The starting design is a nanobody of 116 residues that sits against a loop-rich face of a DUF1987 domain-containing protein from Marinoscillum sp., possibly just one domain of that protein. All structures and binding effects described here come from computation, not from experiment.

Target sequence: MVDFQIEATLNSPLIRLESDAGRILIQGRSTPESSIGIYFPVIEKVKKLFANVPRIDVTISLLYFNTSSSKCLFDLFKELKRLERRGAELSVHWYYEHDDEDMLETGEDYADILDLPFHFHPLIQMDNDSTPIAC

Starting nanobody: QVQLVESGGGLVQPGGRLRLSCAASGFTLSTYYVQWYRQSPGTERELVAAIFRGGGRTDYGDSVKGRFTISRDNAKTTVYLEMNSLKPEDTATYYCSALRGFRDYWGRGTQVTVSS

Modelled complex:
């Protein structure tokens, strides 16, 4: 059951929250004019909907994002860390194009700073036709 | 150090065409996603077009789809925006942005004015 969803646009991601399944999905691109406008409601929903969820699987599949989105993602991961400290089993699945070293490094930085269990998944992706949004 | 400079803006009549350029220096732009944005005074920036690393995939905002074409020439580290069938509504400052990871770099913008 999808509790909350924001539809993707050309510059903002699909965001889906499924508390019954313990799943959070953020997929696409994140260069919106107002990153706070996108992510603040999501973080507030996560606080409420996932408070007692025993296992949380987060999938992050962003082709690119801007600096303001990176700050909002950090805040989301801080909330997920708070849930983990309260007993949730957390896994973060970070997808990146295999030759995008900067995207991999970004995920590694989040994992290290917050001490979060990230799993890194390189995509075998052609420059021409693959994007997480297109799925 | 990434440095982006837009050029090719100007004054054009409705129905006219322009070609904008976004030049990069200091490294190869082919490893970056590039977006064109535009902004009129008092409005939020609008995504106009995007081109993927390597130049294979492009995306367009609904207001410009079919009229604008984004492309890149990686040998010159330049991204282009071909603008056809220009309308007064296309009047704005046009910016290019280069993205990799969470790092975004911006040009200073070039003015496009469509007026009869």
């Amino acid at each position: 059951m999808v509790d909350f969803q924001i539809e993707a646009t050309l510059n903002s991601p699909l965001i889906r929250l499924e508390s019954d399944a313990g799943r959070i999905l953020i997929q696409g691109r994140s260069t919106p004019e107002s990153s706070i406008g996108i992510y603040f409601p999501v973080i507030e929903k996560v606080k409420k909907l996932f408070a007692n969820v025993p296992r949380i699987d987060v999938t992050i599949s962003l082709l690119y994002f801007n600096t303001s989105s990176s700050k909002c993602l950090f805040d989301l991961f801080k909330e997920l860390k708070r849930l983990e400290r309260r007993g949730a089993e957390l896994s973060v699945h970070w997808y990146y194009e295999h030759d995008d070293e900067d995207m991999l490094e970004t995920g590694e930085d989040y994992a290290d700073i917050l001490d979060l269990p990230f799993h890194f998944h390189p995509l075998i992706q052609m420059d021409n036709d693959s994007t997480p949004i297109a799925c | 150090q990434v440095q982006l400079v837009e050029s090719g803006g100007g004054l054009v009549q409705p129905g006219g065409r322009l070609r904008l350029s976004c030049a990069a220096s200091g490294f190869t732009l082919s490893t970056y996603y590039v977006q064109w944005y535009r902004q009129s005074p008092g409005t939020e920036r609008e995504l106009v077009a995007a081109i993927f690393r390597g130049g294979g995939r492009t995306d367009y905002g609904d207001s410009v789809k079919g009229r604008f074409t984004i492309s890149r020439d990686n040998a010159k580290t330049t991204v282009y925006l071909e603008m056809n069938s220009l309308k007064p509504e296309d009047t704005a400052t046009y910016y290019c942005s280069a993205l990799r990871g969470f790092r975004d770099y911006w040009g200073r913008g070039t003015q496009v004015t469509v007026s009869s």

Residues are numbered sequentially along each chain, not by an antibody scheme. The binder's CDR1 lies against the target's L63 and Y64, while CDR2 reaches the target's R29 and an acidic patch made of E97, D99 and D100. CDR3 runs alongside the target's F65, N66 and T67 and meets the helix carrying D102 and T106. The framework also takes part, through the binder's Y37 and L47. Each design is compared with the reference, meaning the best design so far, which at first is the starting nanobody.

The first design carries R53P in CDR2, and predicted affinity decreases sharply. In the reference, the binder's R53 forms salt bridges with the target's E97 and D99 and rests against D100. The variant cannot be placed on the target with confidence. Proline has neither the charge nor the reach of arginine and also constrains the backbone, so several losses may be combined here.

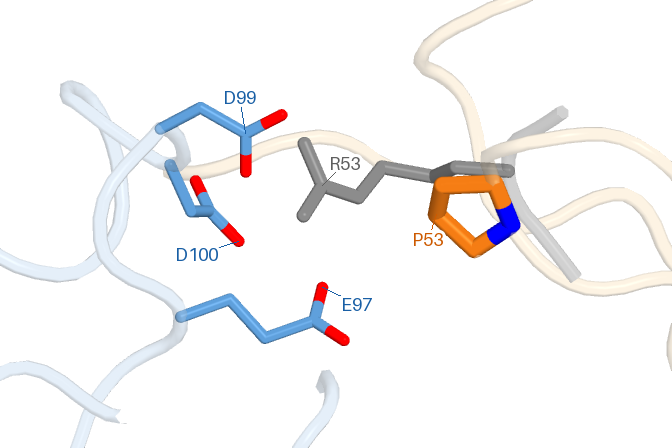
R53P overlaid on the reference pose near the target's E97, D99 and D100, with the old side chain gray, the new one orange and target residues blue. These views use one predicted model apiece and draw its polar contacts as dashes; the text counts only contacts that most of the models share.

With F102D in CDR3, the design scores far below the reference. The binder's F102 lies against the target's F65, S70 and T106, and its backbone hydrogen-bonds to T67. No reliable pose emerges for aspartate. A plausible reason is that a charged group is costly to bury among these uncharged neighbors.

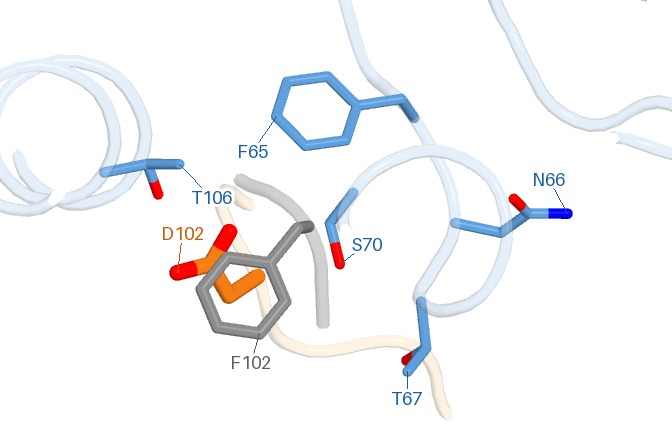
F102D overlaid on the reference pose, with the target's F65, T67, S70 and T106.

F102L, at the same position, underperforms in silico, though by a smaller margin. Leucine keeps the hydrophobic character of phenylalanine but replaces a flat ring with a branched chain. Its placement is uncertain, so its contacts cannot be read. Hydrophobicity alone does not seem to satisfy the site beside the target's F65.

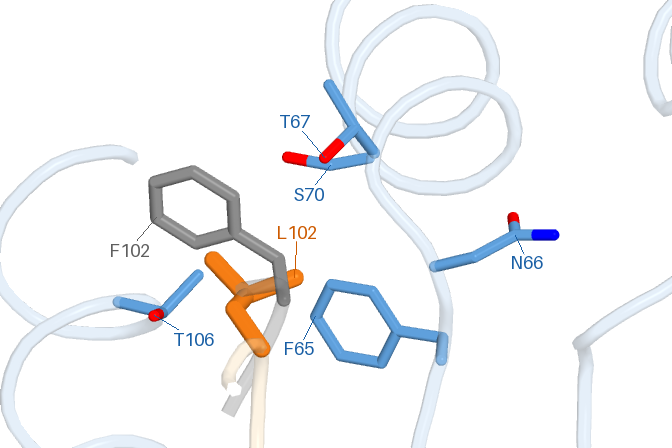
F102L beside the target's F65, T67, S70 and T106.

The substitution R53Q is predicted to be very harmful. Glutamine is polar and flexible, but it cannot reproduce the salt bridges to the target's E97 and D99, and the complex has no dependable pose. Because glutamine lacks proline's backbone constraint, the missing charge becomes the likelier explanation for both results.

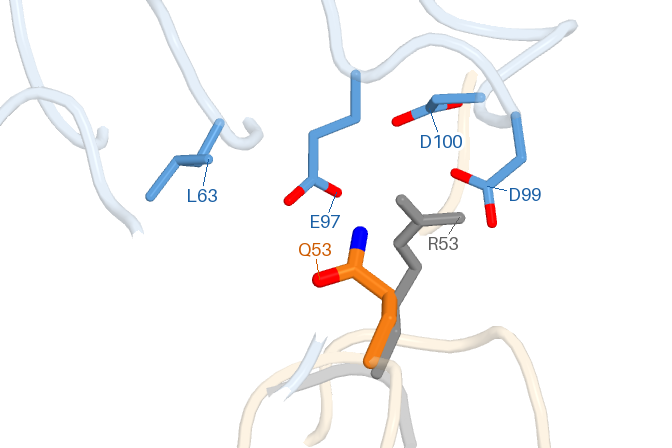
R53Q overlaid on the reference pose, with the target's E97, D99 and D100.

Under R57L, also in CDR2, the modelled interface deteriorates badly. The binder's R57 touches the target's T131 and sits close to R29, another positive charge. Removing that repulsion might be expected to help, yet the leucine variant finds no convincing placement. The reference contacts do not explain this result.

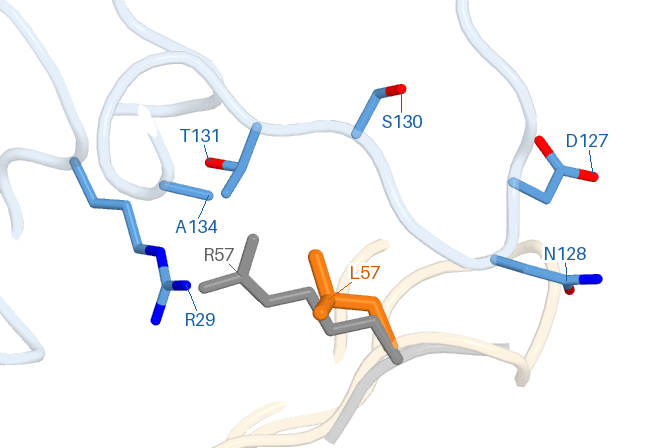
R57L overlaid on the reference pose, with the target's R29 and T131.

Next comes Y33F in CDR1, which scores far below the reference. The ring of the binder's Y33 lies against the target's L63 and Y64, and its hydroxyl hydrogen-bonds to E97. Phenylalanine lacks only that hydroxyl, but the pose becomes uncertain. With the rest of the binder as it stands, the hydrogen bond may help to hold the arrangement together.

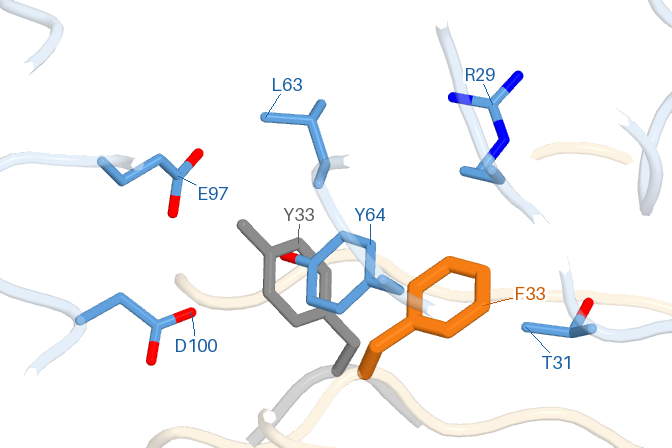
Y33F among the target's L63, Y64 and E97.

Y33R brings a large decrease in predicted affinity. Arginine could in principle pair with the target's E97, but no trustworthy complex is obtained. The substitution trades an aromatic ring for a flexible, charged chain, which probably makes a poorer cover for the target's L63 and Y64.

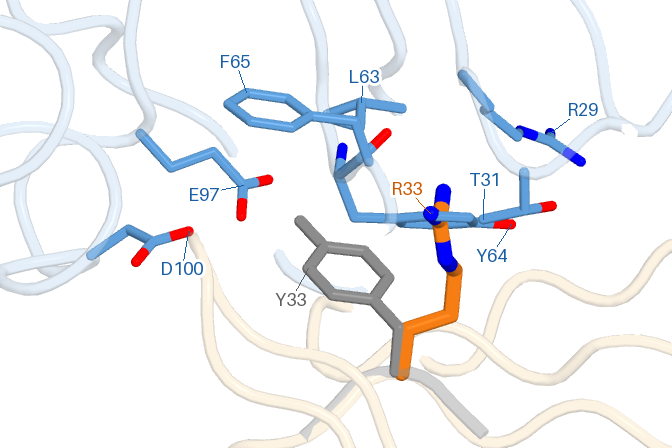
Y33R overlaid on the reference pose, with the target's L63, Y64 and E97.

The design with G56R in CDR2 underperforms heavily in silico. The binder's G56 only grazes the target's D127 and N128, and the variant's position on the target is unresolved. Although an acidic neighbor looks inviting for arginine, the loop may need glycine's backbone freedom or lack room for a side chain.

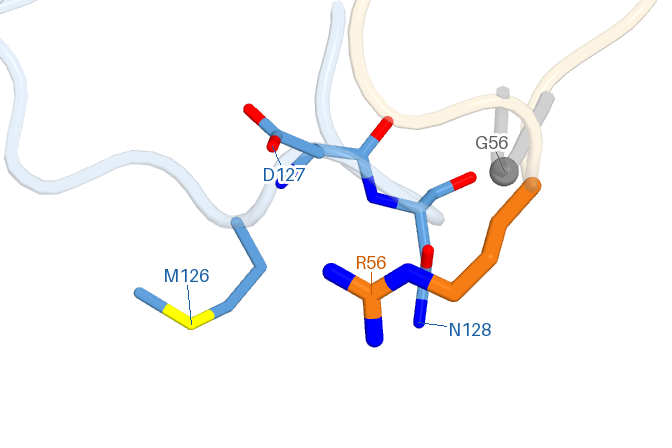
G56R overlaid on the reference pose, with the target's M126, D127 and N128.

F102H is predicted to be harmless, scoring about level with the reference, which stays unchanged. Histidine keeps the contacts with the target's F65, S70 and T106 and adds a hydrogen bond to T106, while the backbone hydrogen bonds to T67 are no longer seen. The gain and loss may roughly cancel. A flat ring appears to fit here better than leucine or aspartate does.

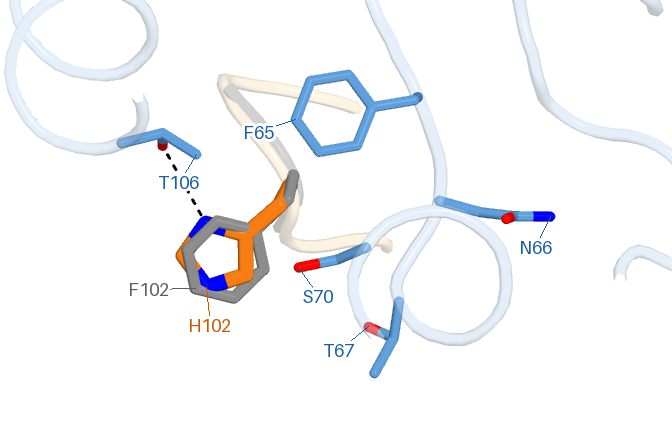
F102H beside the target's F65, T67, S70 and T106.

With D104L in CDR3, the modelled interface deteriorates severely. The binder's D104 rests against the target's N66 and hydrogen-bonds to T67. Leucine has a similar branched outline, but its side chain cannot accept a hydrogen bond, and the variant does not settle into a credible pose. This suggests that the polar link matters more than filling the space.

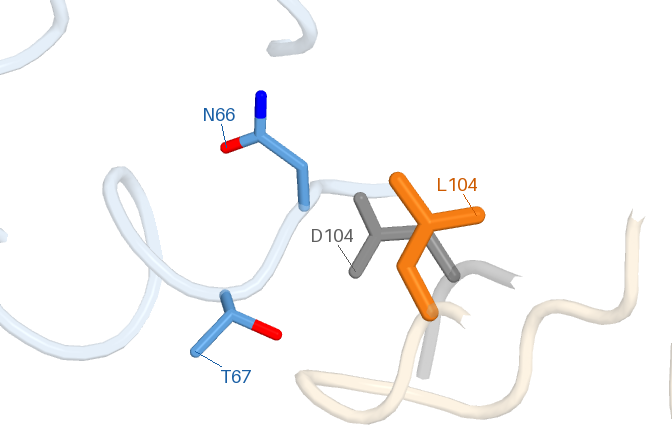
D104L next to the target's N66 and T67.

Replacing arginine with tryptophan, R53W, leaves the design far below the reference. Tryptophan offers plenty of surface but no charge for the target's E97 and D99, and again the docking is unreliable. Rigid, polar and aromatic replacements have now all scored poorly, which points to positive charge as the feature this acidic patch favors.

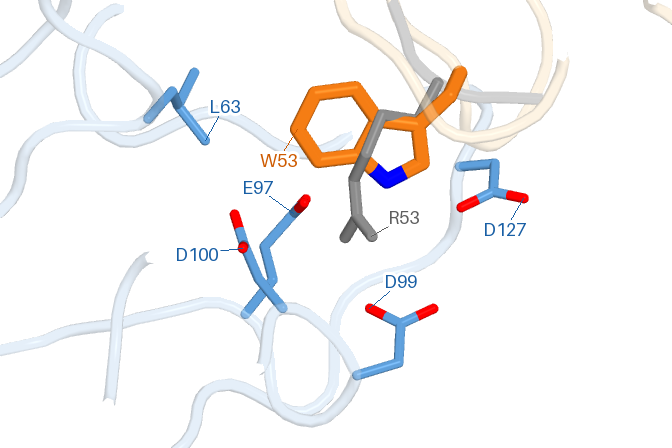
R53W overlaid on the reference pose, with the target's E97, D99 and D100.

For R103Q in CDR3, predicted affinity decreases steeply. The binder's R103 forms a salt bridge with the target's D102, as does the binder's R100. Glutamine cannot supply that charge pairing, and the model gives no clear placement. The two arginines therefore may not be redundant, even though they share a partner.

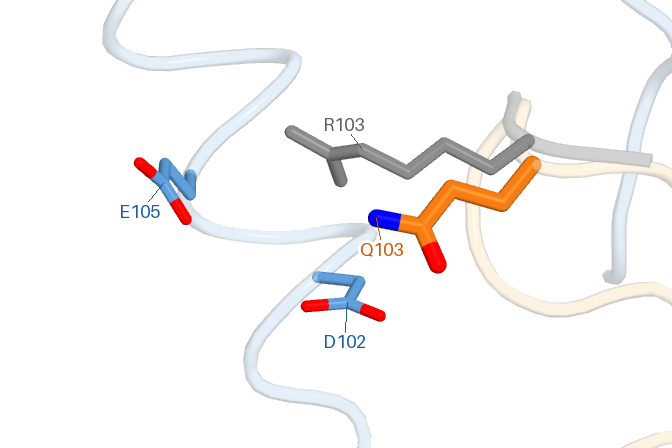
R103Q near the target's D102 and E105.

F102G outperforms the reference in silico by a wide margin. Glycine gives up the ring's packing and the backbone hydrogen bonds to the target's T67, and only brushes the surface around F65, S70 and T106. The gains appear elsewhere. The binder's G101 exchanges its backbone hydrogen bond with the target's F65 for one with T106, the binder's L99 comes against the target's N66, and the binder's Q35 packs with the target's T31.

A reasonable inference is that flat rings are tolerated at position 102, but having no side chain lets CDR3 settle more favorably. A residue can make many contacts and still not be the best choice. F102G is carried forward in the new reference.

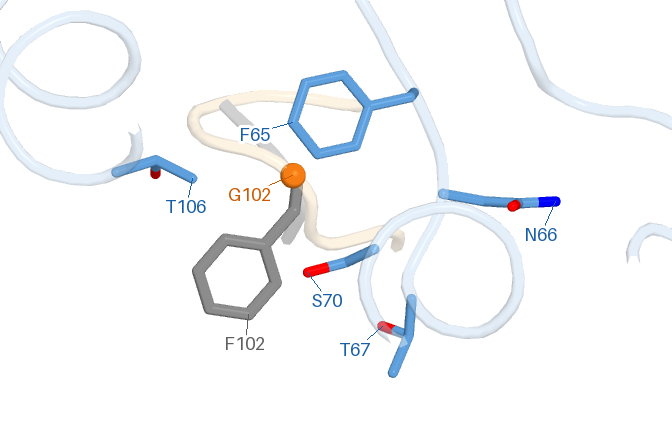
F102G with the target's F65, N66, T67, S70 and T106.

Added to this reference, D104Q is predicted to be strongly harmful. Glutamine loses the hydrogen bond to the target's T67 and barely reaches T31 and N66. The recently gained packing of the binder's Q35 and L99 disappears, as does the hydrogen bond from the binder's Y37 to the backbone of the target's T31. New contacts, from the binder's Q35 to the target's Y64 and from its G101 to the target's F65, evidently do not compensate. Taken with the leucine result, this suggests that the site favors aspartate's short, charged side chain, and that polarity alone is not enough.

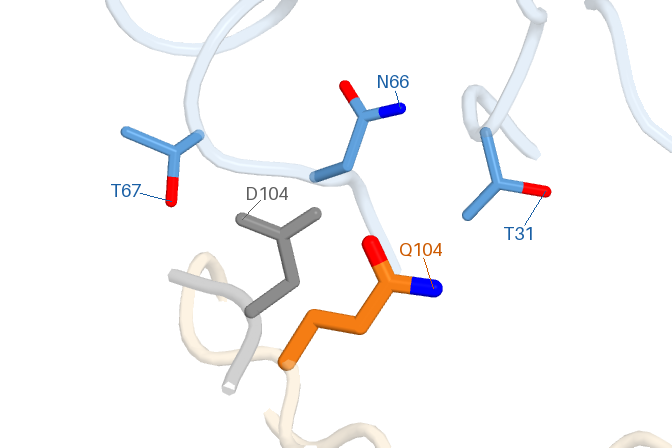
D104Q near the target's T31, N66 and T67.

Y33F is now made alongside F102G, and the modelled interface improves. Phenylalanine keeps the ring against the target's L63 and Y64 and gives up the hydrogen bond to E97. The binder's R57 now forms a salt bridge with E97, touches the target's Q125 and no longer sits close to R29. The binder's R53 adds a salt bridge with the target's D100, while the binder's L99 loses contact with the target's T31 and Y64.

Removing the hydroxyl may free the target's E97 for a charged partner. The same substitution scored very poorly when the binder still had F102, so its effect depends on the background, perhaps because the resettled CDR3 makes the tyrosine's hydrogen bond dispensable. The design with both substitutions becomes the reference.

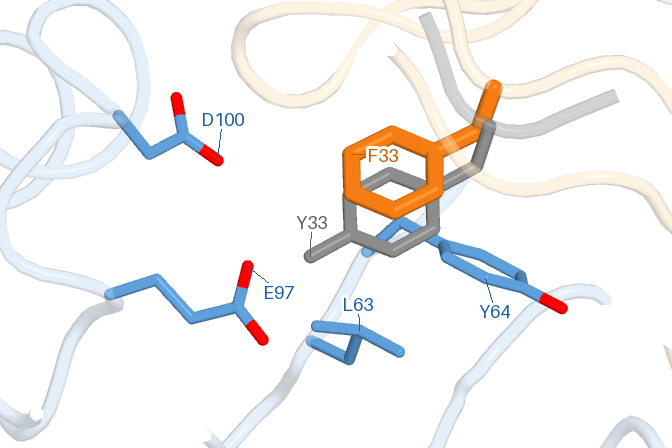
Y33F with the target's L63, Y64, E97 and D100.

With F52W in CDR2, predicted affinity decreases. The binder's F52 lies against the target's R29 and L63. Tryptophan keeps L63, loses R29 and hydrogen-bonds to E97. Meanwhile the binder's R57 loses its salt bridge to the target's E97 and its contact with Q125, and is again close to R29, although the binder's L99 regains the target's Y64. The larger ring seems to compete for E97, replacing a salt bridge with a hydrogen bond and restoring a repulsion. F52 is retained.

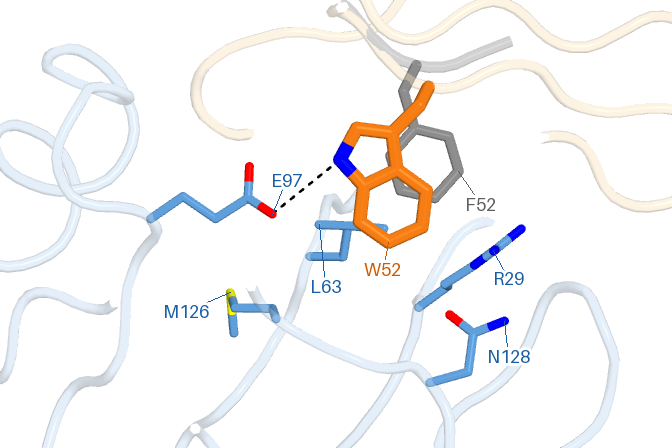
F52W among the target's R29, L63 and E97.

The best design overall carries F102G and Y33F. It scores far above the starting nanobody, and its interface is predicted with confidence.

Final nanobody: QVQLVESGGGLVQPGGRLRLSCAASGFTLSTYFVQWYRQSPGTERELVAAIFRGGGRTDYGDSVKGRFTISRDNAKTTVYLEMNSLKPEDTATYYCSALRGGRDYWGRGTQVTVSS

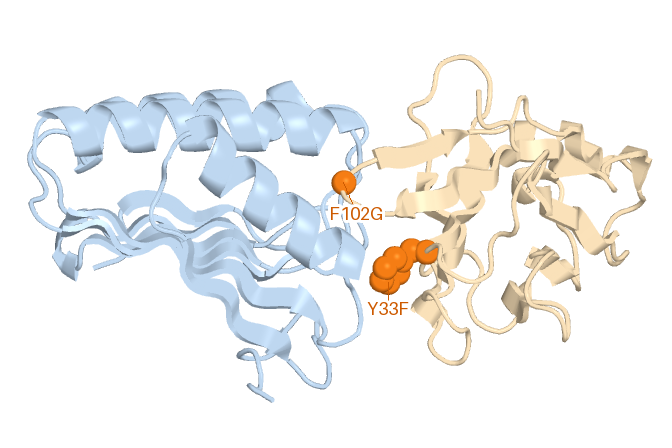
The whole final complex, with the target pale blue, the binder pale orange and the side chains that differ from the start as orange spheres.

For this target, the predictions favor positive charge facing its acidic residues: binder arginines at 53 and 57 for E97, D99 and D100, and at 100 and 103 near the target's D102. They favor phenylalanine at binder positions 33 and 52 over the target's L63, with the first also covering Y64, although tyrosine is preferred at 33 while F102 remains. In CDR3 they favor glycine at 102 and aspartate at 104, hydrogen-bonded to the target's T67. The binder's Q35 and Y37 hold the target's T31, its L47 meets L10 and N11, and its D59 pairs with R29, but these positions, like R100, were never varied.

The predictions argue against neutral replacements for the arginines at 53, 57 and 103, arginine at 33 or 56, aspartate or leucine at 102, and leucine or glutamine at 104. They also disfavor tryptophan at 52, where a new hydrogen bond appears to come at the cost of a neighbor's salt bridge.